Client: The target is a Pseudomonadota enoyl-CoA hydratase/isomerase: MGHELFLVADIRIAAAETRFAQDENTHGRFPGGGSTVRFPREAGWGNAMRYMLTGDHWGAEEARRMGLVQEIAPDPRAALELGLSIAAKIARCGPLGIRATLDSARIAVGQSEAQAFHNLAEQYRALYGTEDFLEGRKAEAEGREPVYRGR

The starting minibinder is: MSERPPNLFIAISVSPSVSDEELDEYAEEARAAAEELLRRIPSLESVRFLLFKSSEDGSIVGVRNPVVRRR

Where do they meet?

Consultant: The binder's first strand pairs with the target's backbone from Asp10 to Ala15, its helix covers target Pro76 to Ala91, and its N-terminal end lies near target Arg99. All structures and binding changes here are computed, with no measurement confirming them. Swapped residues are always the binder's, and their contacts the target's.

Client: The starting design is our reference. The first round is Glu3→Met/Phe9→Trp/Val14→Leu. Glu3 has no stable partner, Phe9 touches Leu5, Val8 and Ala9, and Val14 meets Pro76. Will it bind worse?

Consultant: No, about equally, by prediction. Trp9 loses Leu5 but keeps the strand pairing, and Leu14 still meets Pro76, so the extra bulk apparently adds little.

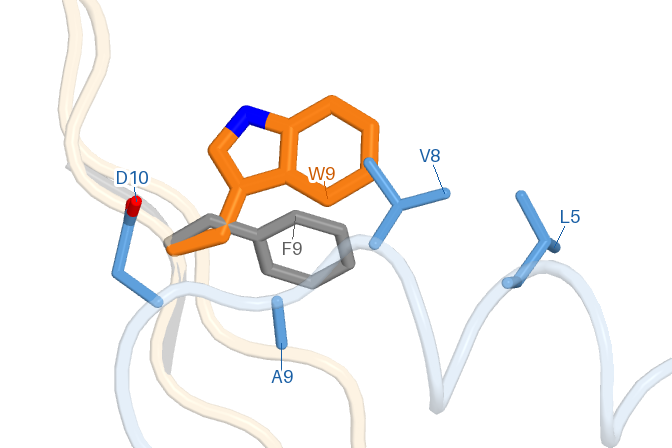
Phe9→Trp beside target Leu5, Val8, Ala9 and Asp10, with the old side chain gray, the new orange and the target blue. Each close-up shows one of several predicted models, with close polar atoms joined by dashes; the discussion ignores those that don't recur across predictions.

Client: Next, Pro5→Asp/Ala11→Pro/Ala30→Tyr/Leu50→Phe. Pro5 is free, Ala11 pairs with Ile11 and Ile13, Ala30 grazes Leu84, and Leu50 touches Leu5 and Phe6. Upgrade or downgrade?

Consultant: A large predicted downgrade. Tyr30 reaches Leu80, but Phe50 loses Phe6 and Pro11 loses its backbone hydrogen bonds. Proline has no amide hydrogen to donate, making it the likeliest culprit.

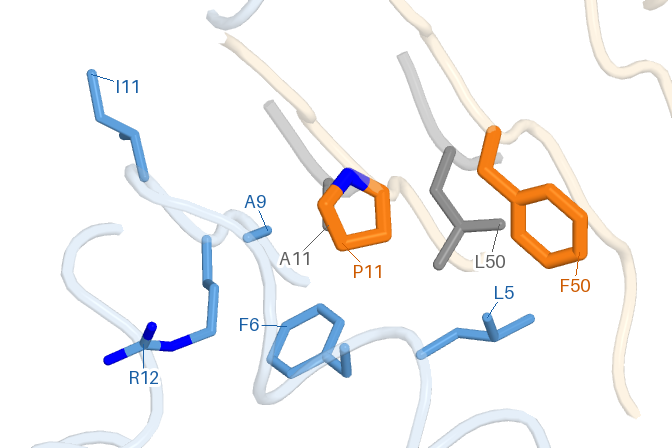
Ala11→Pro/Leu50→Phe near target Leu5, Phe6, Ala9 and Ile11.

Client: In Met1→Leu/Pro6→Val/Ser13→Ala/Ser43→Ala, Met1 touches Ile107, Pro6 and Ser43 touch Arg99, and Ser13 hydrogen-bonds to Thr18. Does this undermine the reference?

Consultant: No, predicted binding improves, and this becomes the reference. Leu1 meets Leu96, Val6 adds Leu102 and Asp103, and Ala13 nestles against Phe6, Ala14 and Phe20. Binder Ser2, Arg4 and Ala43 hydrogen-bond to Arg99, and Arg4 forms a salt bridge with Asp103. Closer nonpolar packing and an anchored tail may both contribute.

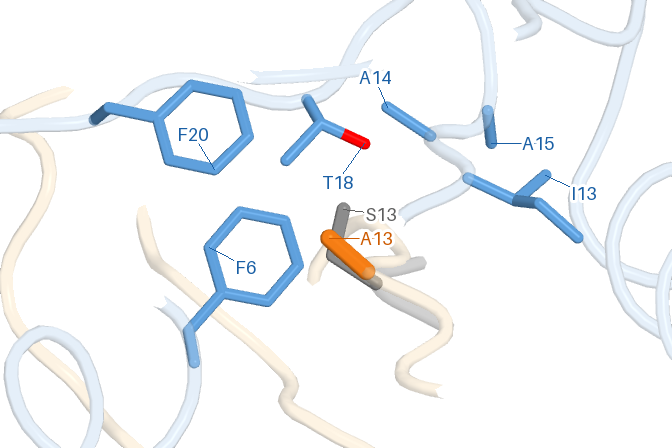
Ser13→Ala among target Phe6, Ala14, Thr18 and Phe20.

Client: Take Asn7→Glu/Asp57→Gln/Gly58→Met. Asn7 and Asp57 make backbone hydrogen bonds with Arg106 and His57, and Gly58 skims Arg19 to Ala21. Is binding weaker?

Consultant: Yes, in the prediction. Glu7 keeps its bond and Met58 finds Gly2, but Gln57 releases His57 and binder Phe9 unpairs from Ile11. Altering the loop may unsettle the strand.

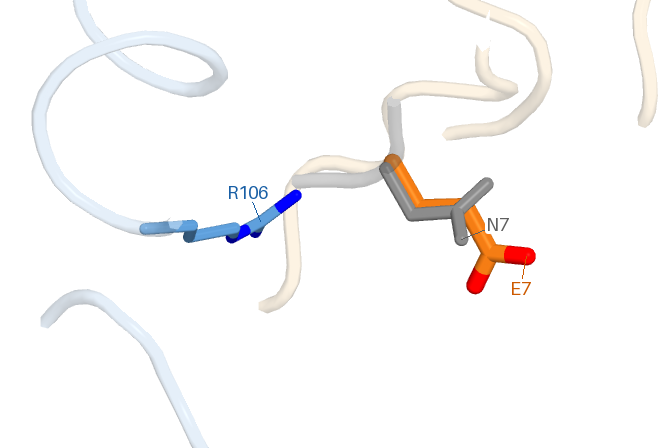
Asn7→Glu beside target Arg106.

Client: How does Val6→Gly/Tyr26→Phe/Phe52→Glu/Ile60→Pro compare? Val6 touches Arg99, Leu102 and Asp103; Tyr26, Pro76, Arg77 and Leu80; Phe52, Gly2, His3, Phe6 and Phe20; Ile60, Gly2.

Consultant: A sideways move in predicted binding. Phe26 keeps its packing without the hydrogen bond to Arg77, Glu52 hydrogen-bonds to His3, and Pro60 touches it. Gly6 gives up its packing and the tail loosens, so gains and losses may cancel.

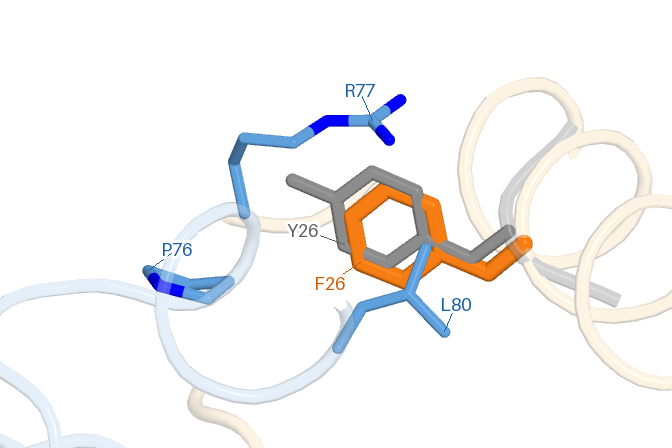
Tyr26→Phe against target Pro76, Arg77 and Leu80.

Client: With Ser2→Leu/Ala43→Ile/Ser54→Thr, Ser2 bonds to Arg99 and Asp103, Ala43 to Arg99, and Ser54 to Arg19. Is anything undermined?

Consultant: It is expected to keep pace. Leu2 disengages, while Ile43 adds Leu96 and Thr54 adds Thr18. Packing perhaps replaces the lost hydrogen bonds.

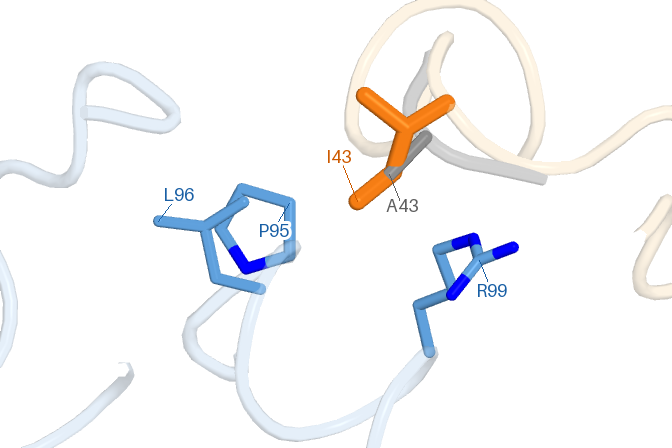
Ala43→Ile near target Pro95, Leu96 and Arg99.

Client: What about Leu1→Trp/Phe9→Leu/Phe52→Tyr? Leu1 touches Leu96, Phe9 the Leu5 patch, and Phe52 the His3 and Phe6 area. Worse?

Consultant: No, modelled binding is similar. Trp1 adds Ala100, Ala126 and Leu127, possibly offsetting Leu9 losing Leu5 and Ile11, and Tyr52 retaining only Phe6.

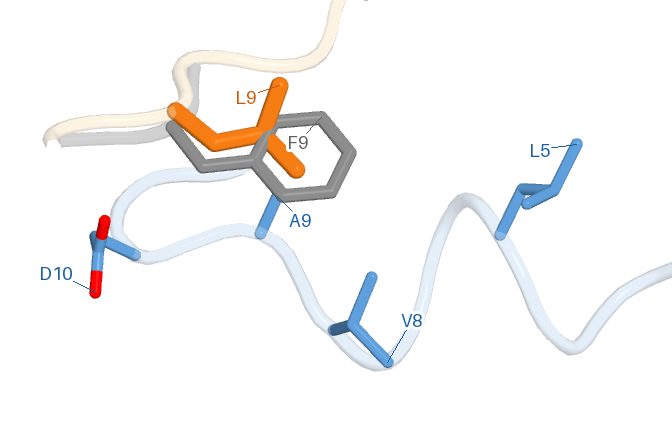
Phe9→Leu beside target Leu5, Val8, Ala9 and Asp10.

Client: Consider Ala11→Asn/Ile12→Arg/Ser55→Gly. Ala11 touches Phe6, Ile12 sits against Ile13, Ala79 and Leu80, and Ser55 brushes Arg19. Up or down?

Consultant: Far down in the prediction, with no reliable docked arrangement to inspect. Burying polar and charged groups among hydrophobic residues is a plausible cause.

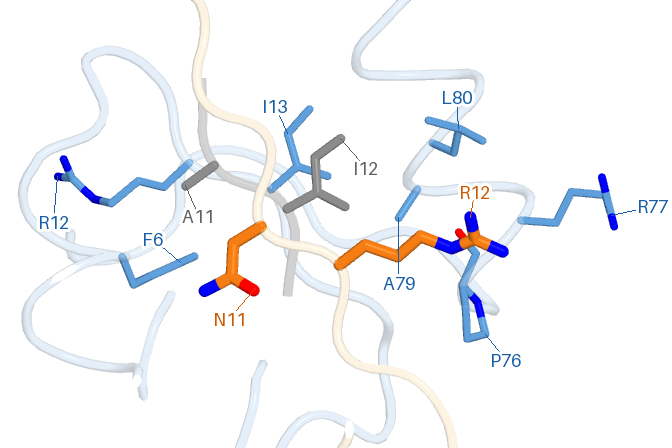
Ala11→Asn/Ile12→Arg with target Phe6, Ile13, Ala79 and Leu80.

Client: Now Ser15→Asp/Ser17→His/Leu37→Met/Ile41→Val. Ser15 bonds to Glu17, Ser17 grazes it, Leu37 touches Ala87, and Ile41 touches Ile90, Pro95 and Ile98. Does the reference lose ground?

Consultant: Predicted binding holds level. Met37 picks up Ile90 as Val41 exchanges it for Ala91, which probably preserves the hydrophobic cover. Asp15 sits near the like-charged Glu17 without an evident net cost.

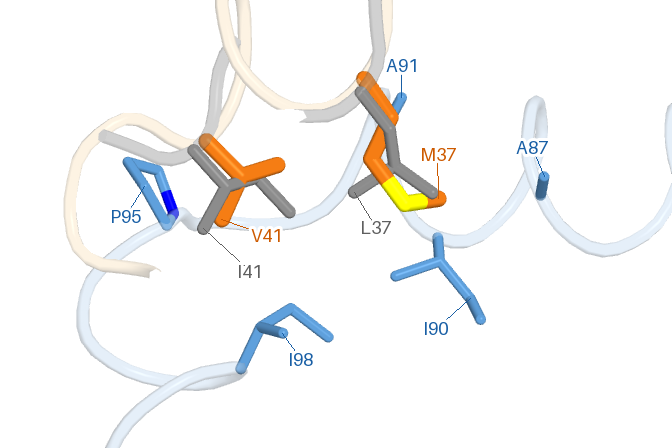
Ile41→Val/Leu37→Met over target Ala87, Ile90, Ala91, Pro95 and Ile98.

Client: In Arg4→Lys/Leu8→Trp/Phe9→Leu, Arg4 holds Arg99, Asp103 and Ile107, Leu8 touches Asp10, Ile90 and Leu102, and Phe9 covers Val8 and Ala9. Will binding fall?

Consultant: Yes, it is predicted to. Lys4 detaches despite its charge, and Trp8 loses Asp10. Leu9 was tolerated earlier, so suspicion falls on those two.

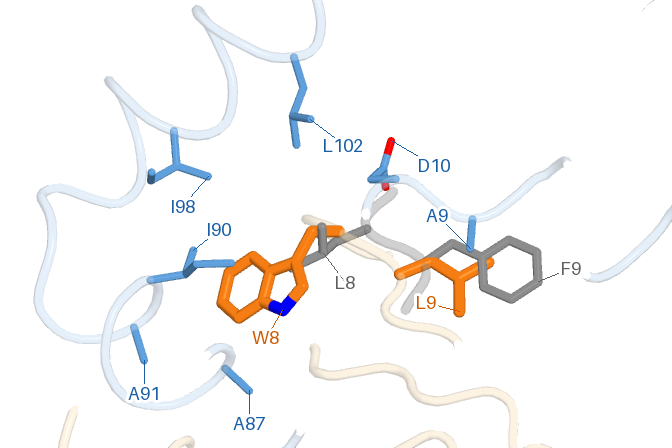
Phe9→Leu/Leu8→Trp near target Ala9, Asp10, Ile90 and Leu102.

Client: And Leu8→Ala/Ala13→Ile/Glu29→Ala? Leu8 reaches Ile90 and Leu102, Ala13 adjoins Phe6 and Phe20, and Glu29 forms a salt bridge with Arg77. Upgrade or downgrade?

Consultant: A steep computed downgrade. Ala8 and Ala29 are too short to keep those contacts, and Ile13 loses the backbone bond to Thr18, perhaps through crowding. Any could contribute.

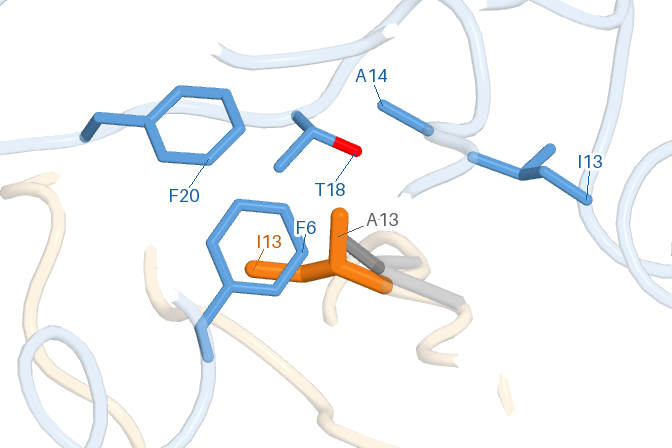
Binder Ala13→Ile among target Phe6, Ala14, Thr18 and Phe20.

Client: Then Tyr26→Leu/Leu50→Val/Glu56→Leu/Asp57→Glu. Tyr26 spans Pro76 to Leu80, Leu50 touches Leu5 and Phe6, Glu56 grazes Arg19, and Asp57 bonds to His57. Does it build on the reference or undermine it?

Consultant: It undermines predicted binding. Leu56 bonds to Arg19 and Glu57 keeps His57, but Leu26 loses Pro76 and Val50 hardly reaches Leu5. The smaller hydrophobes probably leave gaps.

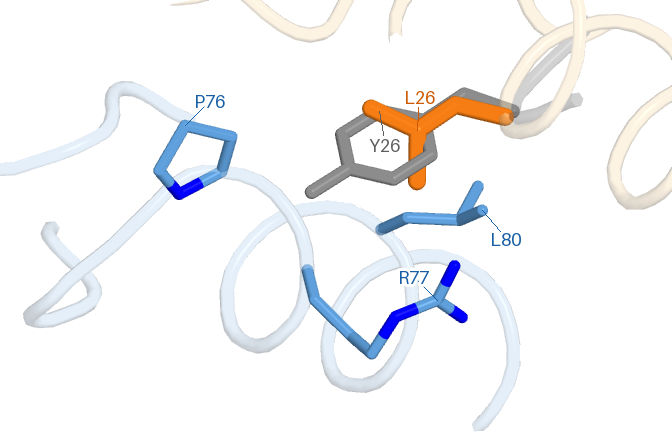
Tyr26→Leu beside target Pro76, Arg77 and Leu80.

Client: For Ser15→His/Arg40→Pro/Leu50→Ala, the old partners are Glu17, Ala91, and Leu5 with Phe6, respectively. Is binding worse?

Consultant: Yes, much worse as modelled. His15 loses the hydrogen bond, Ala50 touches nothing steadily, and Pro40 pulls back from Ala91, possibly distorting the helix too.

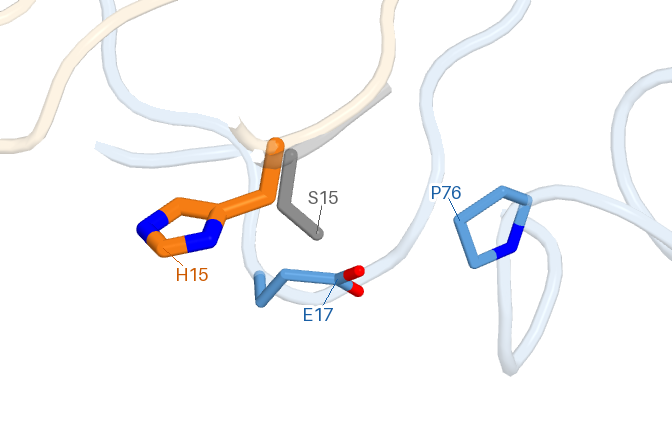
Ser15→His near target Glu17 and Pro76.

Client: Next is Arg4→Glu/Arg40→Lys/Ile41→Tyr/Ser59→His. Arg4 pairs with Asp103, Arg40 touches Ala91, Ile41 sits among Ile90, Pro95 and Ile98, and Ser59 is free. Which way does it go?

Consultant: Sharply down in the prediction. His59 finds Asp23, but Lys40 disengages and Tyr41 shifts to Ala91 and Arg92, probably too bulky for its niche. Glu4 cannot form the salt bridge with the acidic Asp103.

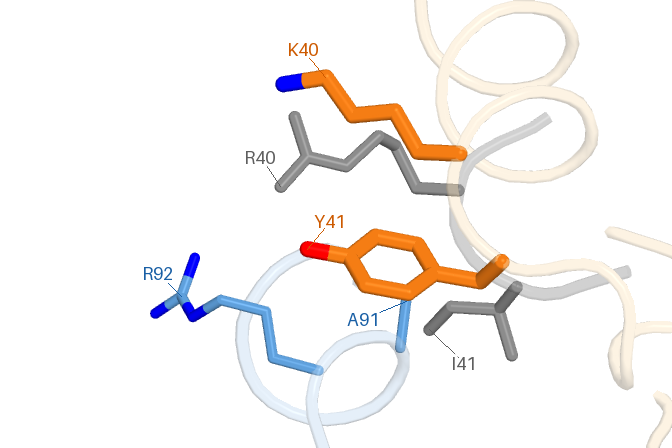
Ile41→Tyr/Arg40→Lys near target Ala91 and Arg92, with the old binder overlaid on the new pose.

Client: With Arg4→His/Leu8→Ile/Ala13→Asn, Arg4 holds Asp103, Leu8 touches Asp10, Ile90 and Leu102, and Ala13 meets Phe6 and Phe20. Does this erode the reference?

Consultant: Yes, predicted binding drops heavily. His4 loses the salt bridge, Ile8 loses Asp10, and Asn13 leaves both aromatic rings, which likely suit a nonpolar neighbor better.

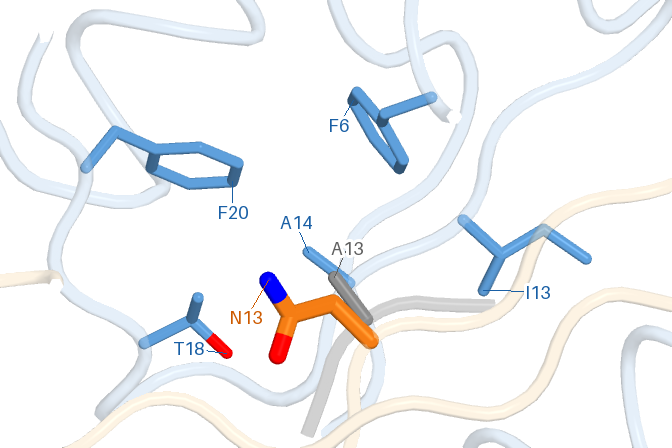
Ala13→Asn among target Phe6, Ala14, Thr18 and Phe20.

Client: Now Ser2→Ala/Arg4→Leu/Glu29→Asp/Ala33→Pro. Ser2 and Arg4 hold Arg99 and Asp103, Glu29 meets Arg77 and Leu80, and Ala33 grazes Leu84. Weaker?

Consultant: Far weaker, by prediction. The tail's polar anchors vanish, and Asp29 keeps Arg77 but loses Leu80. Pro33 touches Leu84, though it may kink the helix.

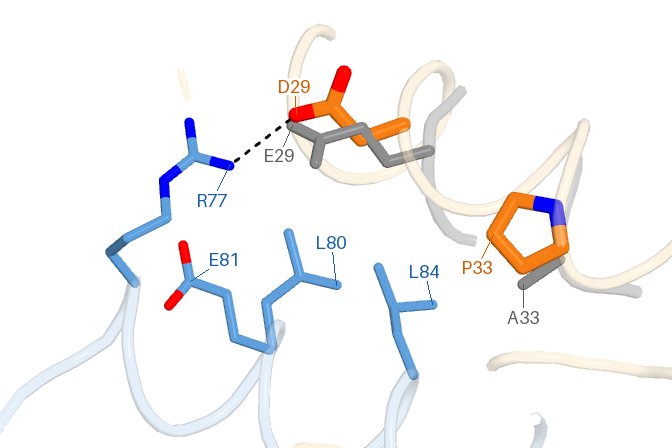
Glu29→Asp/Ala33→Pro near target Arg77, Leu80, Glu81 and Leu84.

Client: What of Ser2→Gln/Leu8→Tyr/Phe49→Tyr/Asn65→Val? Ser2 bonds to Arg99 and Asp103, Leu8 touches Asp10, Ile90 and Leu102, Phe49 meets Leu84, and Asn65 skims Leu5. Upgrade or downgrade?

Consultant: A large predicted downgrade. Tyr49 adds Ala87, but Gln2 and Val65 are unattached, Tyr8 loses Asp10, and binder Arg4 loses its salt bridge. Losing Ser2's bonds was tolerated before, so Tyr8 may be displacing the tail.

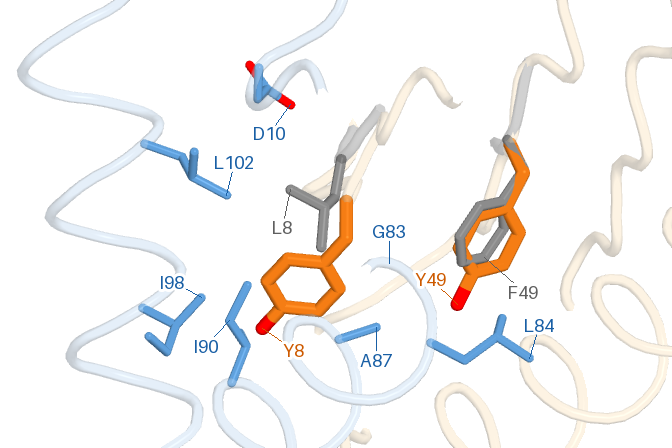
Leu8→Tyr/Phe49→Tyr near target Asp10, Leu84, Ala87, Ile90 and Leu102.

Client: Take Ile12→Tyr/Ala13→Trp/Ala33→Met. Ile12 touches Ala79 and Leu80, Ala13 meets Phe6 and Phe20, and Ala33 brushes Leu84. Does it undermine the reference?

Consultant: Yes, computed binding is worse, although Tyr12 adds Gly83 and Leu84, Trp13 adds Arg12, and Met33 adds Ala87 and Ala88. Binder Ile10 and Ala11 lose their packing, suggesting the bulk props the strand away.

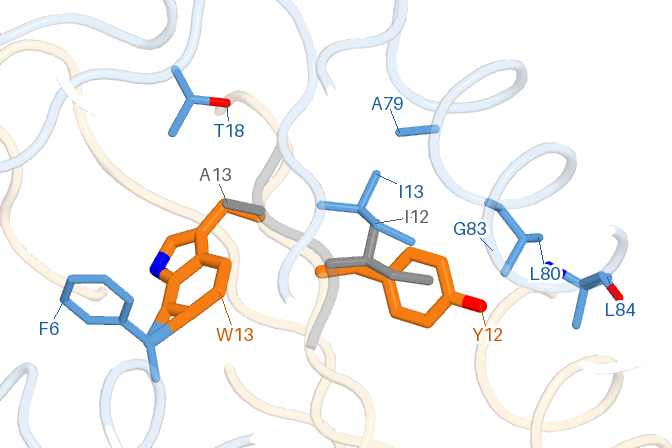
Ala13→Trp/Ile12→Tyr near target Phe6, Thr18, Ala79, Leu80 and Leu84.

Client: In Ser15→Gly/Tyr26→Phe/Phe52→Glu, Ser15 bonds to Glu17, Tyr26 spans Pro76 to Leu80, and Phe52 touches Gly2, His3, Phe6 and Phe20. Will it bind worse?

Consultant: No, it is predicted to bind better and becomes the reference. Phe26 keeps its packing, Glu52 hydrogen-bonds to His3, and Gly15 and binder Ser17 both bond to Glu17, perhaps through added loop flexibility. Phe26 and Glu52 also appeared in a level round with Gly6 and Pro60, so no single swap earns the credit.

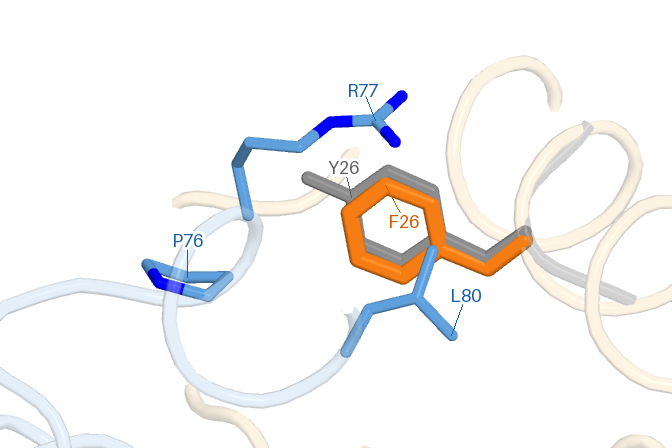
Tyr26→Phe against target Pro76, Arg77 and Leu80.

Client: Which design is best overall?

Consultant: That one, with a confidently predicted interface. It carries Met1→Leu/Pro6→Val/Ser13→Ala/Ser43→Ala plus Ser15→Gly/Tyr26→Phe/Phe52→Glu: LSERPVNLFIAIAVGPSVSDEELDEFAEEARAAAEELLRRIPALESVRFLLEKSSEDGSIVGVRNPVVRRR

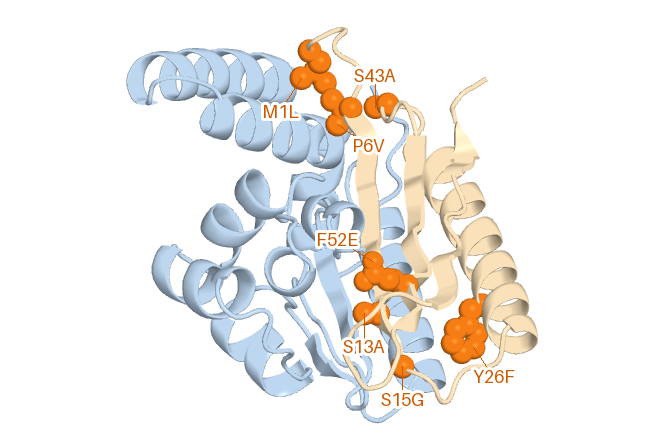
The final complex, target pale blue and binder pale orange, with changed side chains as orange spheres.

Client: What does this target want?

Consultant: Swaps came in groups, so individual preferences are inferences. The predictions favor an intact strand through binder positions 9 to 13, with small nonpolar residues at 11 and 13 against target Phe6. They favor moderate hydrophobes elsewhere: binder Leu8 against Ile90 and Leu102, Ile12 against Ala79 and Leu80, Leu50 against Leu5 and Phe6, and isoleucine or valine at 41. An aromatic ring at 26 covers target Pro76 to Leu80.

At the edges, they favor binder Arg4 for Asp103, Glu29 for Arg77 and, more tentatively, Glu52 for His3 and Gly15 beside Glu17. Avoid proline in the paired strand or helix, polar or oversized side chains at binder positions 11 to 13, and aromatics at 8 or 41.